Researcher: The target is a helix-turn-helix domain-containing protein: MEIISISVKVFDTLAKRVEDIEEKAERLYRRQEDLGLKKWLDNQDVCEILDITKRTLQSYREKGLLPYSRIEHKIRYKQEDVQKLLQSSAHQSKKM

The starting antibody Fv, numbered sequentially along each chain, is: VH: EVQLVQSGAEVKKPGASVKVSCKASGYTLQSRWIHWVRQAPGQGLEWIGGIHSLYGFRVYRRKFQGRVTMTADTSTSTVYMELSSLRSEDTAVYYCARESRYKYLDVWGQGTLVTVSS VL: DVQVTQSPSSLSASVGDRVTITCRSSQSLLELFESYDFSWYLHKPGKAPQLLIYETSKRASGVPDRFSGSGSGTDFTLTISSLQPEDFATYYCMQSFLMYSQFGQGTKVEIK

Computed backbone of the complex, before any changes:
């Protein structure tokens, strides 16, 4: 195997990826602690999950498509409500 | 290079279950949705559902709700699709595909033929 | 379910022909979610589907200039300006809302 001669860039890339994963994992753990439960998501989380802009997410709040709560002046979303929105889009439900 | 490599062909009897694997390489599995799409003989492409392994979200087309389960093993960078209570009309090639950041399927697995026959 | 209707289901054409394939959305959920896309895929027997067009009109990397996409509202079109021998395949449009993805029925392009 020619792992050493080819892999210097690969090792650097992998090391960076591991660092990115560790940072994201730590952020998720701290967020759970801050909210007291795994159930709450912030704007950035929802935008990433739904692959939408913050402007579109604001529109969803205004239209009542996605329930939210204000906790200490910050907008939060229940994981189960995001799951319901995702699943109803796949079922084309009118309940939303 | 981003790749999705699927498990090999399977032959099953009606009423059985099948579990197809899709191993990701060249990117972080948790960062993107993985979709499952199938094509039965003589038919078009049919979306089955998707999984986001970072947050644990799973979305299934209503037709498959109750029969399909999608799971992930992040330590092996692998997602799985399990389809139960198999019928002959489930005979198809099953594909996994990665969603881009813009809601299209940019990388596809090679496909897994599942044949359901008595 | 939101229906995506693709036409024609098949066509026969010669090398050099201009080919047009259309997809029409049933629209029932488009206004509700505000975030949707149309994409086009090429599928040859024994191979995985290949992305051709995303975001209605953008060509994926490596896709020749003879492929173009257009459309708005409910009607979307894939055009092949001068058909080549390697273009004989089945073409699918796909409409996406959030996670929901719906393929058209497919258009088989065959040599005349």
């Amino acid at each position: 195997m020619e792992i050493i001669s080819i892999s210097v860039k690969v090792f650097d890339t992998l090391a960076k990826r591991v660092e990115d994963i560790e940072e994201k994992a730590e952020r998720l753990y701290r967020r759970q602690e801050d909210l007291g439960l795994k159930k709450w998501l912030d704007n950035q989380d929802v935008c990433e999950i739904l692959d939408i802009t913050k402007r579109t997410l604001q529109s969803y709040r205004e239209k009542g498509l996605l329930p939210y709560s204000r906790i200490e002046h910050k907008i939060r979303y229940k994981q189960e409500d995001v799951q319901k929105l995702l699943q109803s889009s796949a079922h084309q439900s009118k309940k939303m | 290079e981003v790749q999705l490599v699927q498990s090999g062909a399977e032959v099953k009897k009606p009423g059985a279950s099948v579990k197809v694997s899709c191993k990701a390489s060249g990117y972080t599995l948790q960062s993107r949705w993985i979709h499952w799409v199938r094509q039965a003989p003589g038919q078009g492409l049919e979306w089955i559902g998707g999984i986001h392994s970072l947050y644990g979200f799973r979305v299934y087309r209503r037709k498959f709700q109750g029969r399909v389960t999608m799971t992930a093993d992040t330590s092996t960078s692998t997602v799985y699709m399990e389809l139960s209570s198999l019928r002959s009309e489930d005979t198809a090639v099953y594909y996994c595909a990665r969603e881009s950041r813009y809601k299209y399927l940019d990388v596809w697995g090679q496909g897994t033929l599942v044949t359901v026959s008595s | 379910d939101v229906q995506v209707t693709q036409s024609p289901s098949s066509l026969s054409a010669s090398v050099g022909d201009r080919v047009t394939i259309t997809c029409r959305s049933s629209q029932s959920l488009l206004e509700l979610f505000e975030s949707y896309d149309f994409s086009w895929y090429l599928h040859k027997p024994g191979k995985a589907p290949q992305l051709l067009i995303y975001e209605t009109s953008k060509r994926a990397s490596g896709v020749p200039d003879r492929f173009s996409g257009s459309g708005s509202g409910t009607d979307f079109t894939l055009t092949i300006s001068s058909l080549q021998p390697e273009d004989f395949a089945t073409y699918y449009c796909m409409q996406s809302f959030l996670m929901y993805s719906q393929f058209g029925q497919g258009t088989k392009v065959e040599i005349k």

Modeller: All structures and outcomes here are computed predictions, untested by experiment.

Researcher: Does histidine in place of heavy-chain Tyr102, with isoleucine in place of light-chain Leu98, weaken or strengthen the grip?

Modeller: It strengthens the predicted grip, and this variant becomes the working design. Position 102 keeps its backbone hydrogen bond to target Asp51. Isoleucine still rests on target Leu50 and Tyr60 but leaves Leu85. These contacts don't explain the gain.

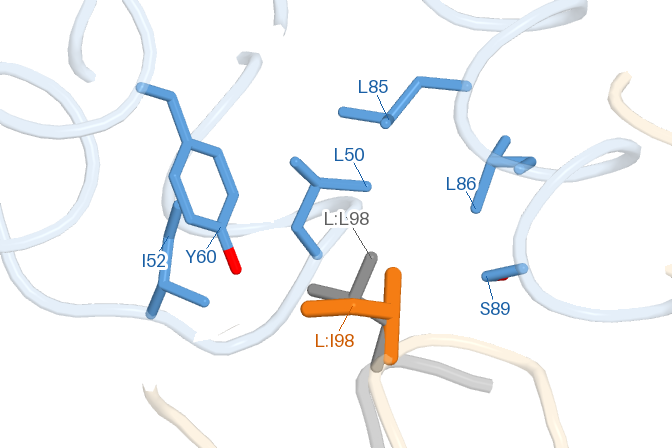
Isoleucine (orange) in place of light-chain Leu98 (gray), with target residues including Leu50, Tyr60 and Leu85 in blue. In every panel, a dashed line is a polar contact in that particular model; a bond that most other predictions lack is treated as absent in the text.

Researcher: Does glycine in place of heavy-chain Leu54, with leucine in place of light-chain Ile98, hurt binding?

Modeller: No, it helps predicted binding, and both changes carry forward. Heavy-chain Leu54 only grazes target Glu33, so glycine sacrifices little. The restored leucine trades target Tyr60 for Leu85 and Ser89. Light-chain Met99 gains a backbone hydrogen bond to target Ser89, while light-chain Leu32 and Phe33 lose some packing. Neither change can take sole credit.

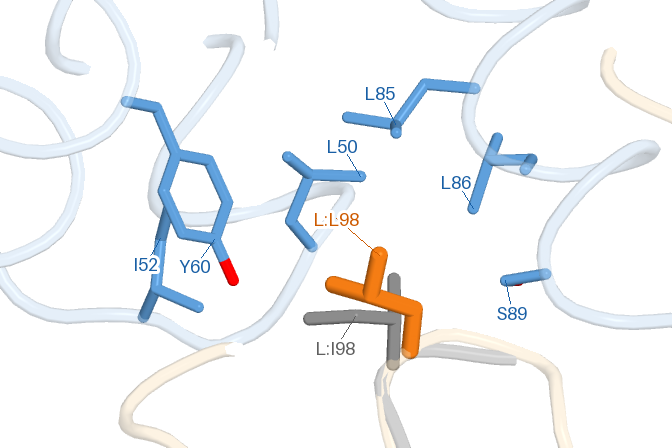
Leucine in place of light-chain Ile98, near target Leu50, Tyr60, Leu85 and Ser89.

Researcher: Could leucine in place of heavy-chain Phe57, with valine in place of light-chain Met99, cost some grip?

Modeller: No, the modelled grip stays about the same, and the working design stands. Leucine keeps target Ile49, Gln79, Gln83 and Leu86, though it misses Leu41 and Val82. Valine holds target Leu86 without the backbone bond to Ser89. Smaller hydrophobic residues apparently cover enough of this surface.

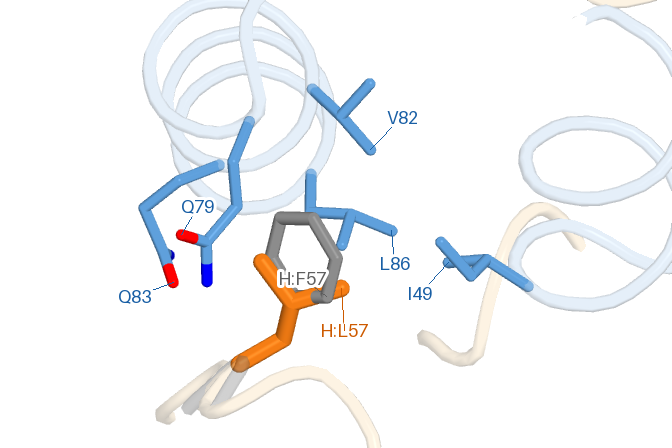
Leucine in place of heavy-chain Phe57, near target Ile49, Val82 and Leu86, with the old binder overlaid on the new pose.

Researcher: How does asparagine in place of light-chain Gln27, with isoleucine in place of light-chain Phe33, rank against the working design?

Modeller: About level in predicted binding, so neither is kept. Position 27 has no lasting target contact either way. Phe33 lies against target Leu65 and bonds through its backbone to target Tyr60, whereas isoleucine only brushes them, suggesting those contacts are dispensable.

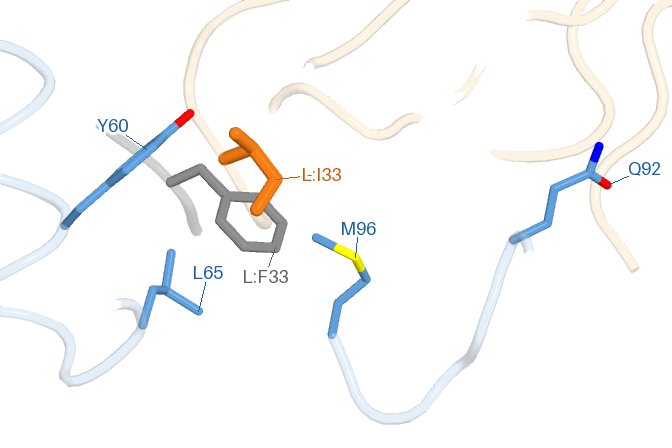
Isoleucine in place of light-chain Phe33, near target Tyr60, Leu65 and Met96.

Researcher: Does glycine in place of heavy-chain Phe57, with aspartate in place of light-chain Phe33, weaken or strengthen the grip?

Modeller: It greatly weakens the predicted grip and is dropped. No reliable bound arrangement emerges, so the new contacts are unknown. Plausibly, glycine uncovers the hydrophobic patch around target Ile49, Val82 and Leu86, while aspartate brings a charge beside Leu65.

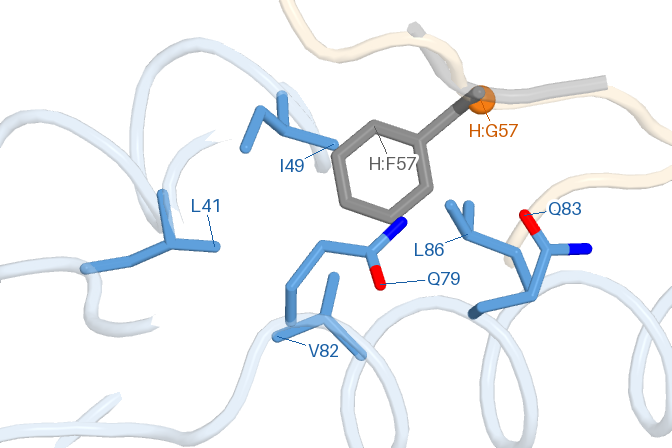
Glycine in place of heavy-chain Phe57, overlaid on the earlier pose near target Ile49, Val82 and Leu86.

Researcher: Does valine in place of heavy-chain Gly56, with tyrosine in place of light-chain Glu34, hurt binding?

Modeller: Yes, predicted binding suffers, and both are set aside. Position 56 skims target Gln79 either way. Glutamate makes a hydrogen bond to target Ser59 and a salt bridge with Lys63. Tyrosine exchanges these for packing against target Tyr60, Lys63 and Leu65, probably a poor substitute for paired charges.

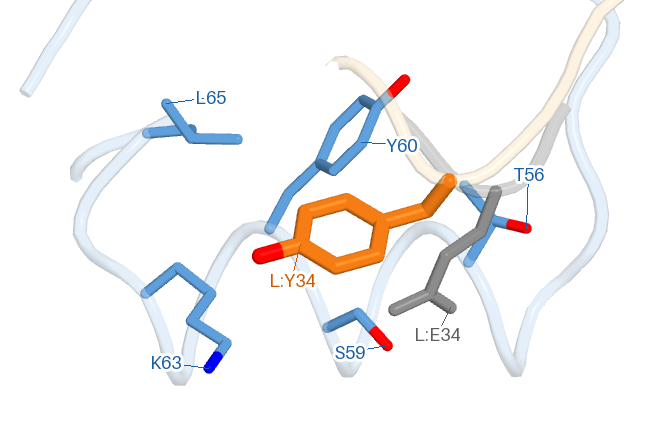
Tyrosine in place of light-chain Glu34, near target Ser59 and Lys63, with the old binder overlaid on the new pose.

Researcher: Could valine in place of light-chain Phe33, with tryptophan in place of light-chain Met99, cost some grip?

Modeller: Yes, the modelled grip loosens sharply, so the working design stays. Valine loses the backbone bond to target Tyr60, and tryptophan keeps target Leu86 but loses the backbone bond to Ser89. Earlier variants tolerate each loss, so tryptophan's bulk is a suspect, though unproven.

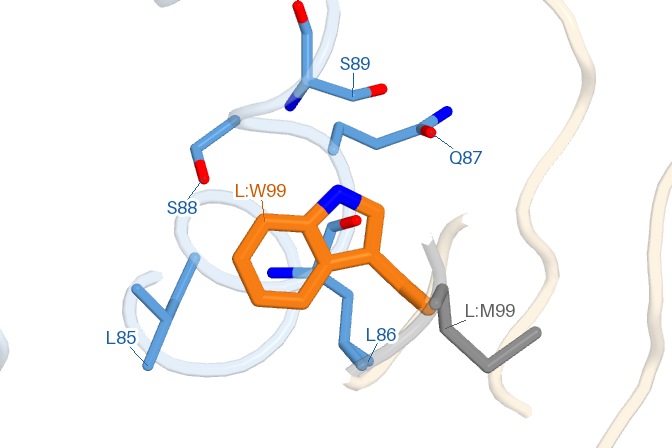
Tryptophan in place of light-chain Met99, near target Leu85, Leu86 and Ser89.

Researcher: Where does phenylalanine in place of heavy-chain Tyr55, with valine in place of light-chain Tyr100, rank?

Modeller: Above the working design in predicted binding, and it takes over. Phenylalanine keeps the ring against target Leu41, Asp45 and Ile49, without the hydroxyl's bonds to Asp45 and Glu48. Valine meets target Ser89 and Ala90 rather than Ser89 and Gln92, and may fit that helix more neatly. Heavy-chain Val59 leaves target Leu86, and light-chain Met99 loses its backbone bond.

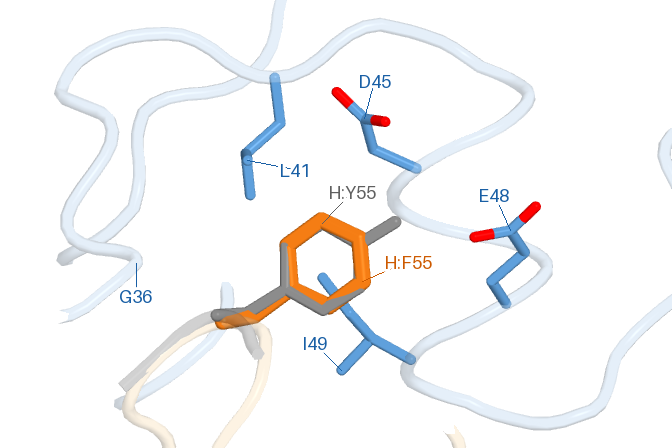
Phenylalanine in place of heavy-chain Tyr55, near target Leu41, Asp45, Glu48 and Ile49.

Researcher: Does aspartate in place of light-chain Ser35, with serine in place of light-chain Val100, weaken or strengthen the grip?

Modeller: It weakens the computed grip, and neither stays. Aspartate settles against target Ile52, and some contacts appear elsewhere, but the new serine hardly reaches target Ser89 and Ala90. Losing valine's packing, or putting a charge against a hydrophobic residue, could be responsible.

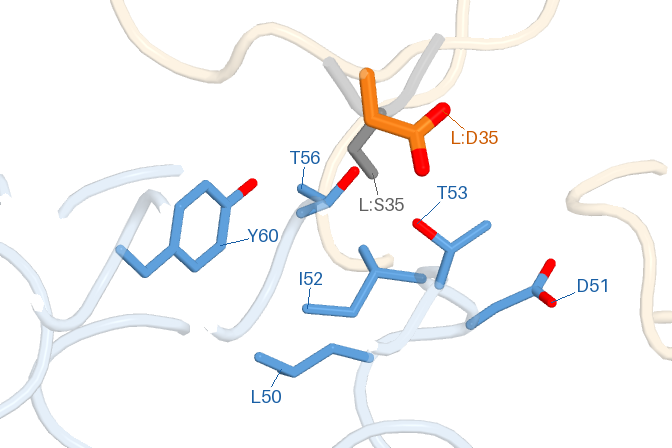
Aspartate in place of light-chain Ser35, near target Leu50, Ile52 and Tyr60.

Researcher: Does serine in place of heavy-chain Trp33, with threonine in place of heavy-chain Arg58, hurt binding?

Modeller: Yes, it hurts predicted binding and is discarded. Tryptophan hydrogen-bonds to the backbone of target Ile49 and leans on Leu86, while serine does neither. Position 58 keeps its backbone bond to target Gln83. The binder shifts, and heavy-chain Phe55 and Phe57 leave target Leu41, suggesting that tryptophan helps seat it.

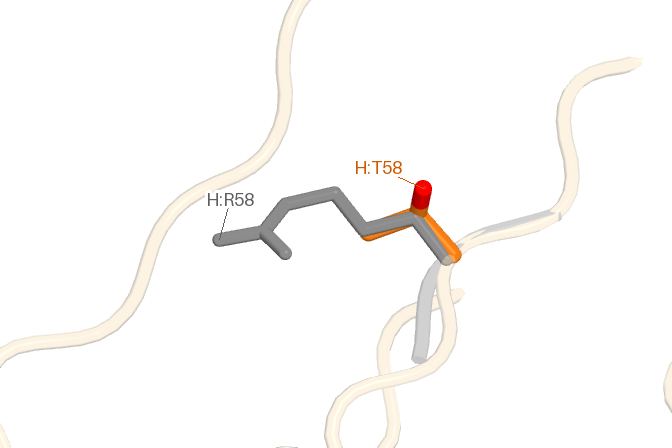
Threonine in place of heavy-chain Arg58, with the old binder overlaid on the new pose and no target residue near enough to draw.

Researcher: Could leucine in place of heavy-chain Phe55, with methionine in place of light-chain Phe33, cost some grip?

Modeller: Yes, the predicted grip is far looser, and both are dropped. Leucine retains target Ile49 and adds a backbone bond to Gln79, but loses Leu41 and Asp45. Methionine preserves the backbone bond to target Tyr60, so the missing ring at 55 seems the likelier cause.

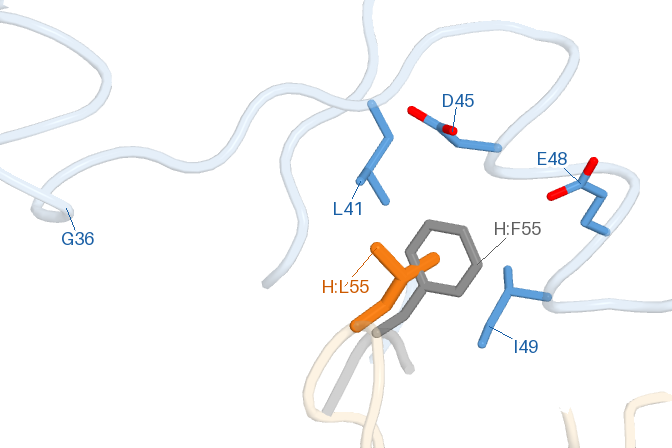
Leucine in place of heavy-chain Phe55, near target Leu41, Asp45 and Ile49.

Researcher: How does tyrosine in place of heavy-chain Phe55, with threonine in place of light-chain Val100, rank?

Modeller: About level in modelled binding, leaving the working design unchanged. Tyrosine regains bonds to target Asp45 and Glu48 but loses Leu41. Threonine, shaped like valine, sits on target Ala90 and hydrogen-bonds to its backbone and to Ser89. This hints that the earlier gain comes from replacing light-chain Tyr100.

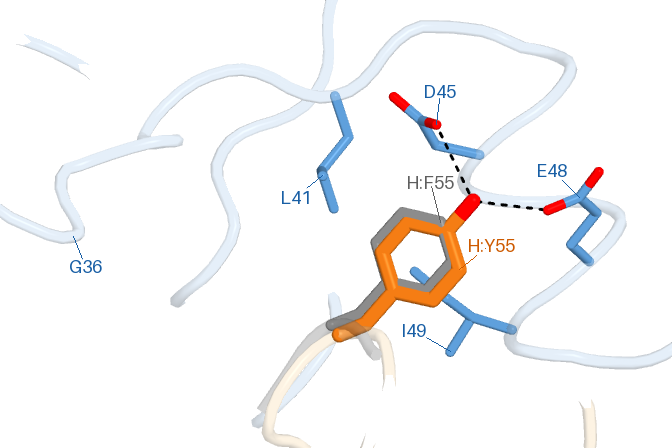
Tyrosine in place of heavy-chain Phe55, near target Asp45, Glu48 and Ile49.

Researcher: Does arginine in place of heavy-chain Lys103, with threonine in place of light-chain Val100, weaken or strengthen the grip?

Modeller: It weakens the predicted grip, so neither is adopted. Like lysine, arginine bonds to the backbone of target Leu50 and lies against Asp51, and it adds a bond to Asp51's backbone. Threonine behaves as in the previous variant, which points tentatively to arginine, but the contacts don't explain the loss.

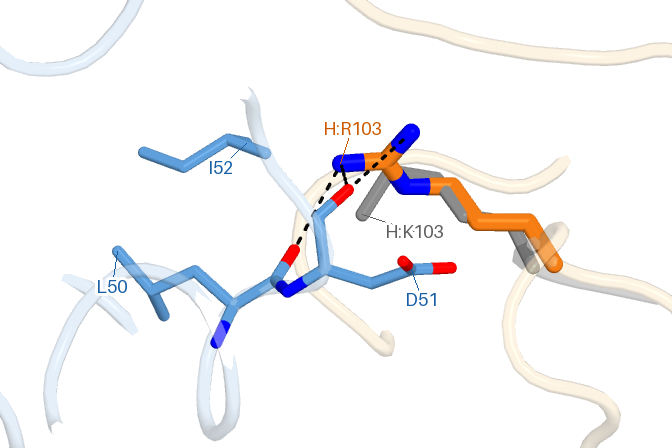
Arginine in place of heavy-chain Lys103, near target Leu50 and Asp51, with the old binder overlaid on the new pose.

Researcher: Does threonine in place of heavy-chain Arg58, with aspartate in place of light-chain Glu34, hurt binding?

Modeller: No, predicted binding is essentially unchanged, and the working design stands. The shorter acid still reaches target Ser59 and Lys63, and the backbone bond to target Gln83 survives. Tolerance of threonine here further implicates heavy-chain Trp33 in the earlier loss.

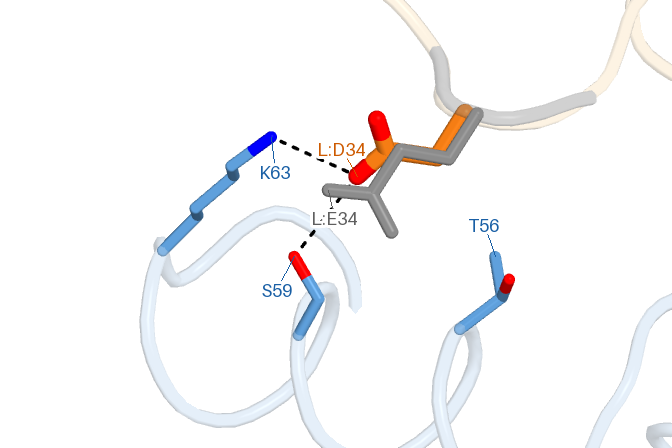
Aspartate in place of light-chain Glu34, near target Thr56, Ser59 and Lys63.

Researcher: Could tyrosines in place of heavy-chain Phe57 and Arg101 cost some grip?

Modeller: Yes, the computed grip loosens greatly, and neither is kept. The variant cannot be placed on the target with confidence. Phe57's largely hydrophobic site may not accept a hydroxyl. Arg101 only grazes target Asp51, but its positive charge could still matter.

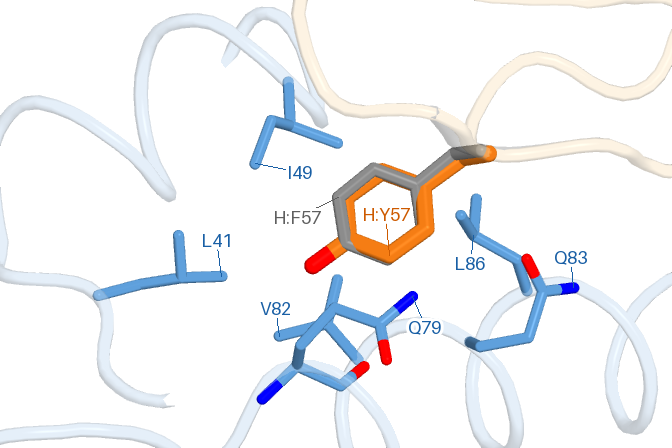
Tyrosine in place of heavy-chain Phe57, overlaid on the earlier pose near target Leu41, Ile49, Val82 and Leu86.

Researcher: Which design ranks best overall?

Modeller: The one with heavy-chain Gly54, Phe55 and His102 and light-chain Val100. It is predicted to bind far better than the start, with a confidently modelled interface: VH: EVQLVQSGAEVKKPGASVKVSCKASGYTLQSRWIHWVRQAPGQGLEWIGGIHSGFGFRVYRRKFQGRVTMTADTSTSTVYMELSSLRSEDTAVYYCARESRHKYLDVWGQGTLVTVSS VL: DVQVTQSPSSLSASVGDRVTITCRSSQSLLELFESYDFSWYLHKPGKAPQLLIYETSKRASGVPDRFSGSGSGTDFTLTISSLQPEDFATYYCMQSFLMVSQFGQGTKVEIK

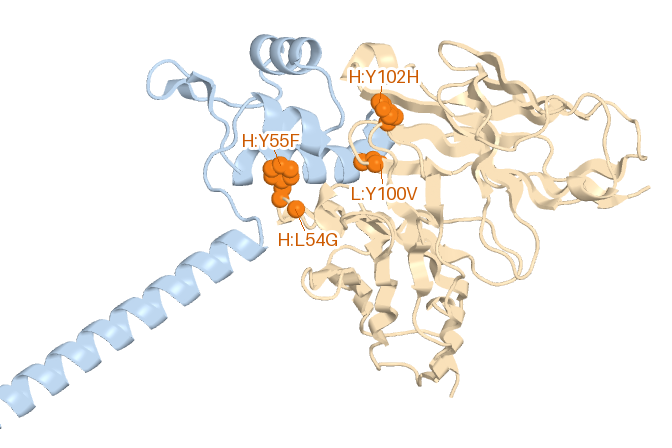
The final complex, with the target pale blue, the binder pale orange and side chains differing from the start as orange spheres.

Researcher: What does this target want from a binder?

Modeller: The changes come in pairs, so individual preferences are inferred. On the heavy chain, the predictions favor tryptophan at 33, phenylalanine or tyrosine at 55, and phenylalanine or leucine at 57, covering the patch around target Leu41, Ile49 and Leu86, plus lysine at 103 beside target Asp51. On the light chain, they favor an acid at 34 for target Ser59 and Lys63, medium-sized hydrophobic residues at 98 and 99, and valine or threonine at 100 against target Ser89 and Ala90.

They disfavor variants with serine at heavy-chain 33, leucine at 55, glycine or tyrosine at 57, or arginine at 103, and those with tyrosine at light-chain 34, aspartate at 35, tryptophan at 99 or serine at 100. Extra hydrogen bonds alone do not promise better predicted binding.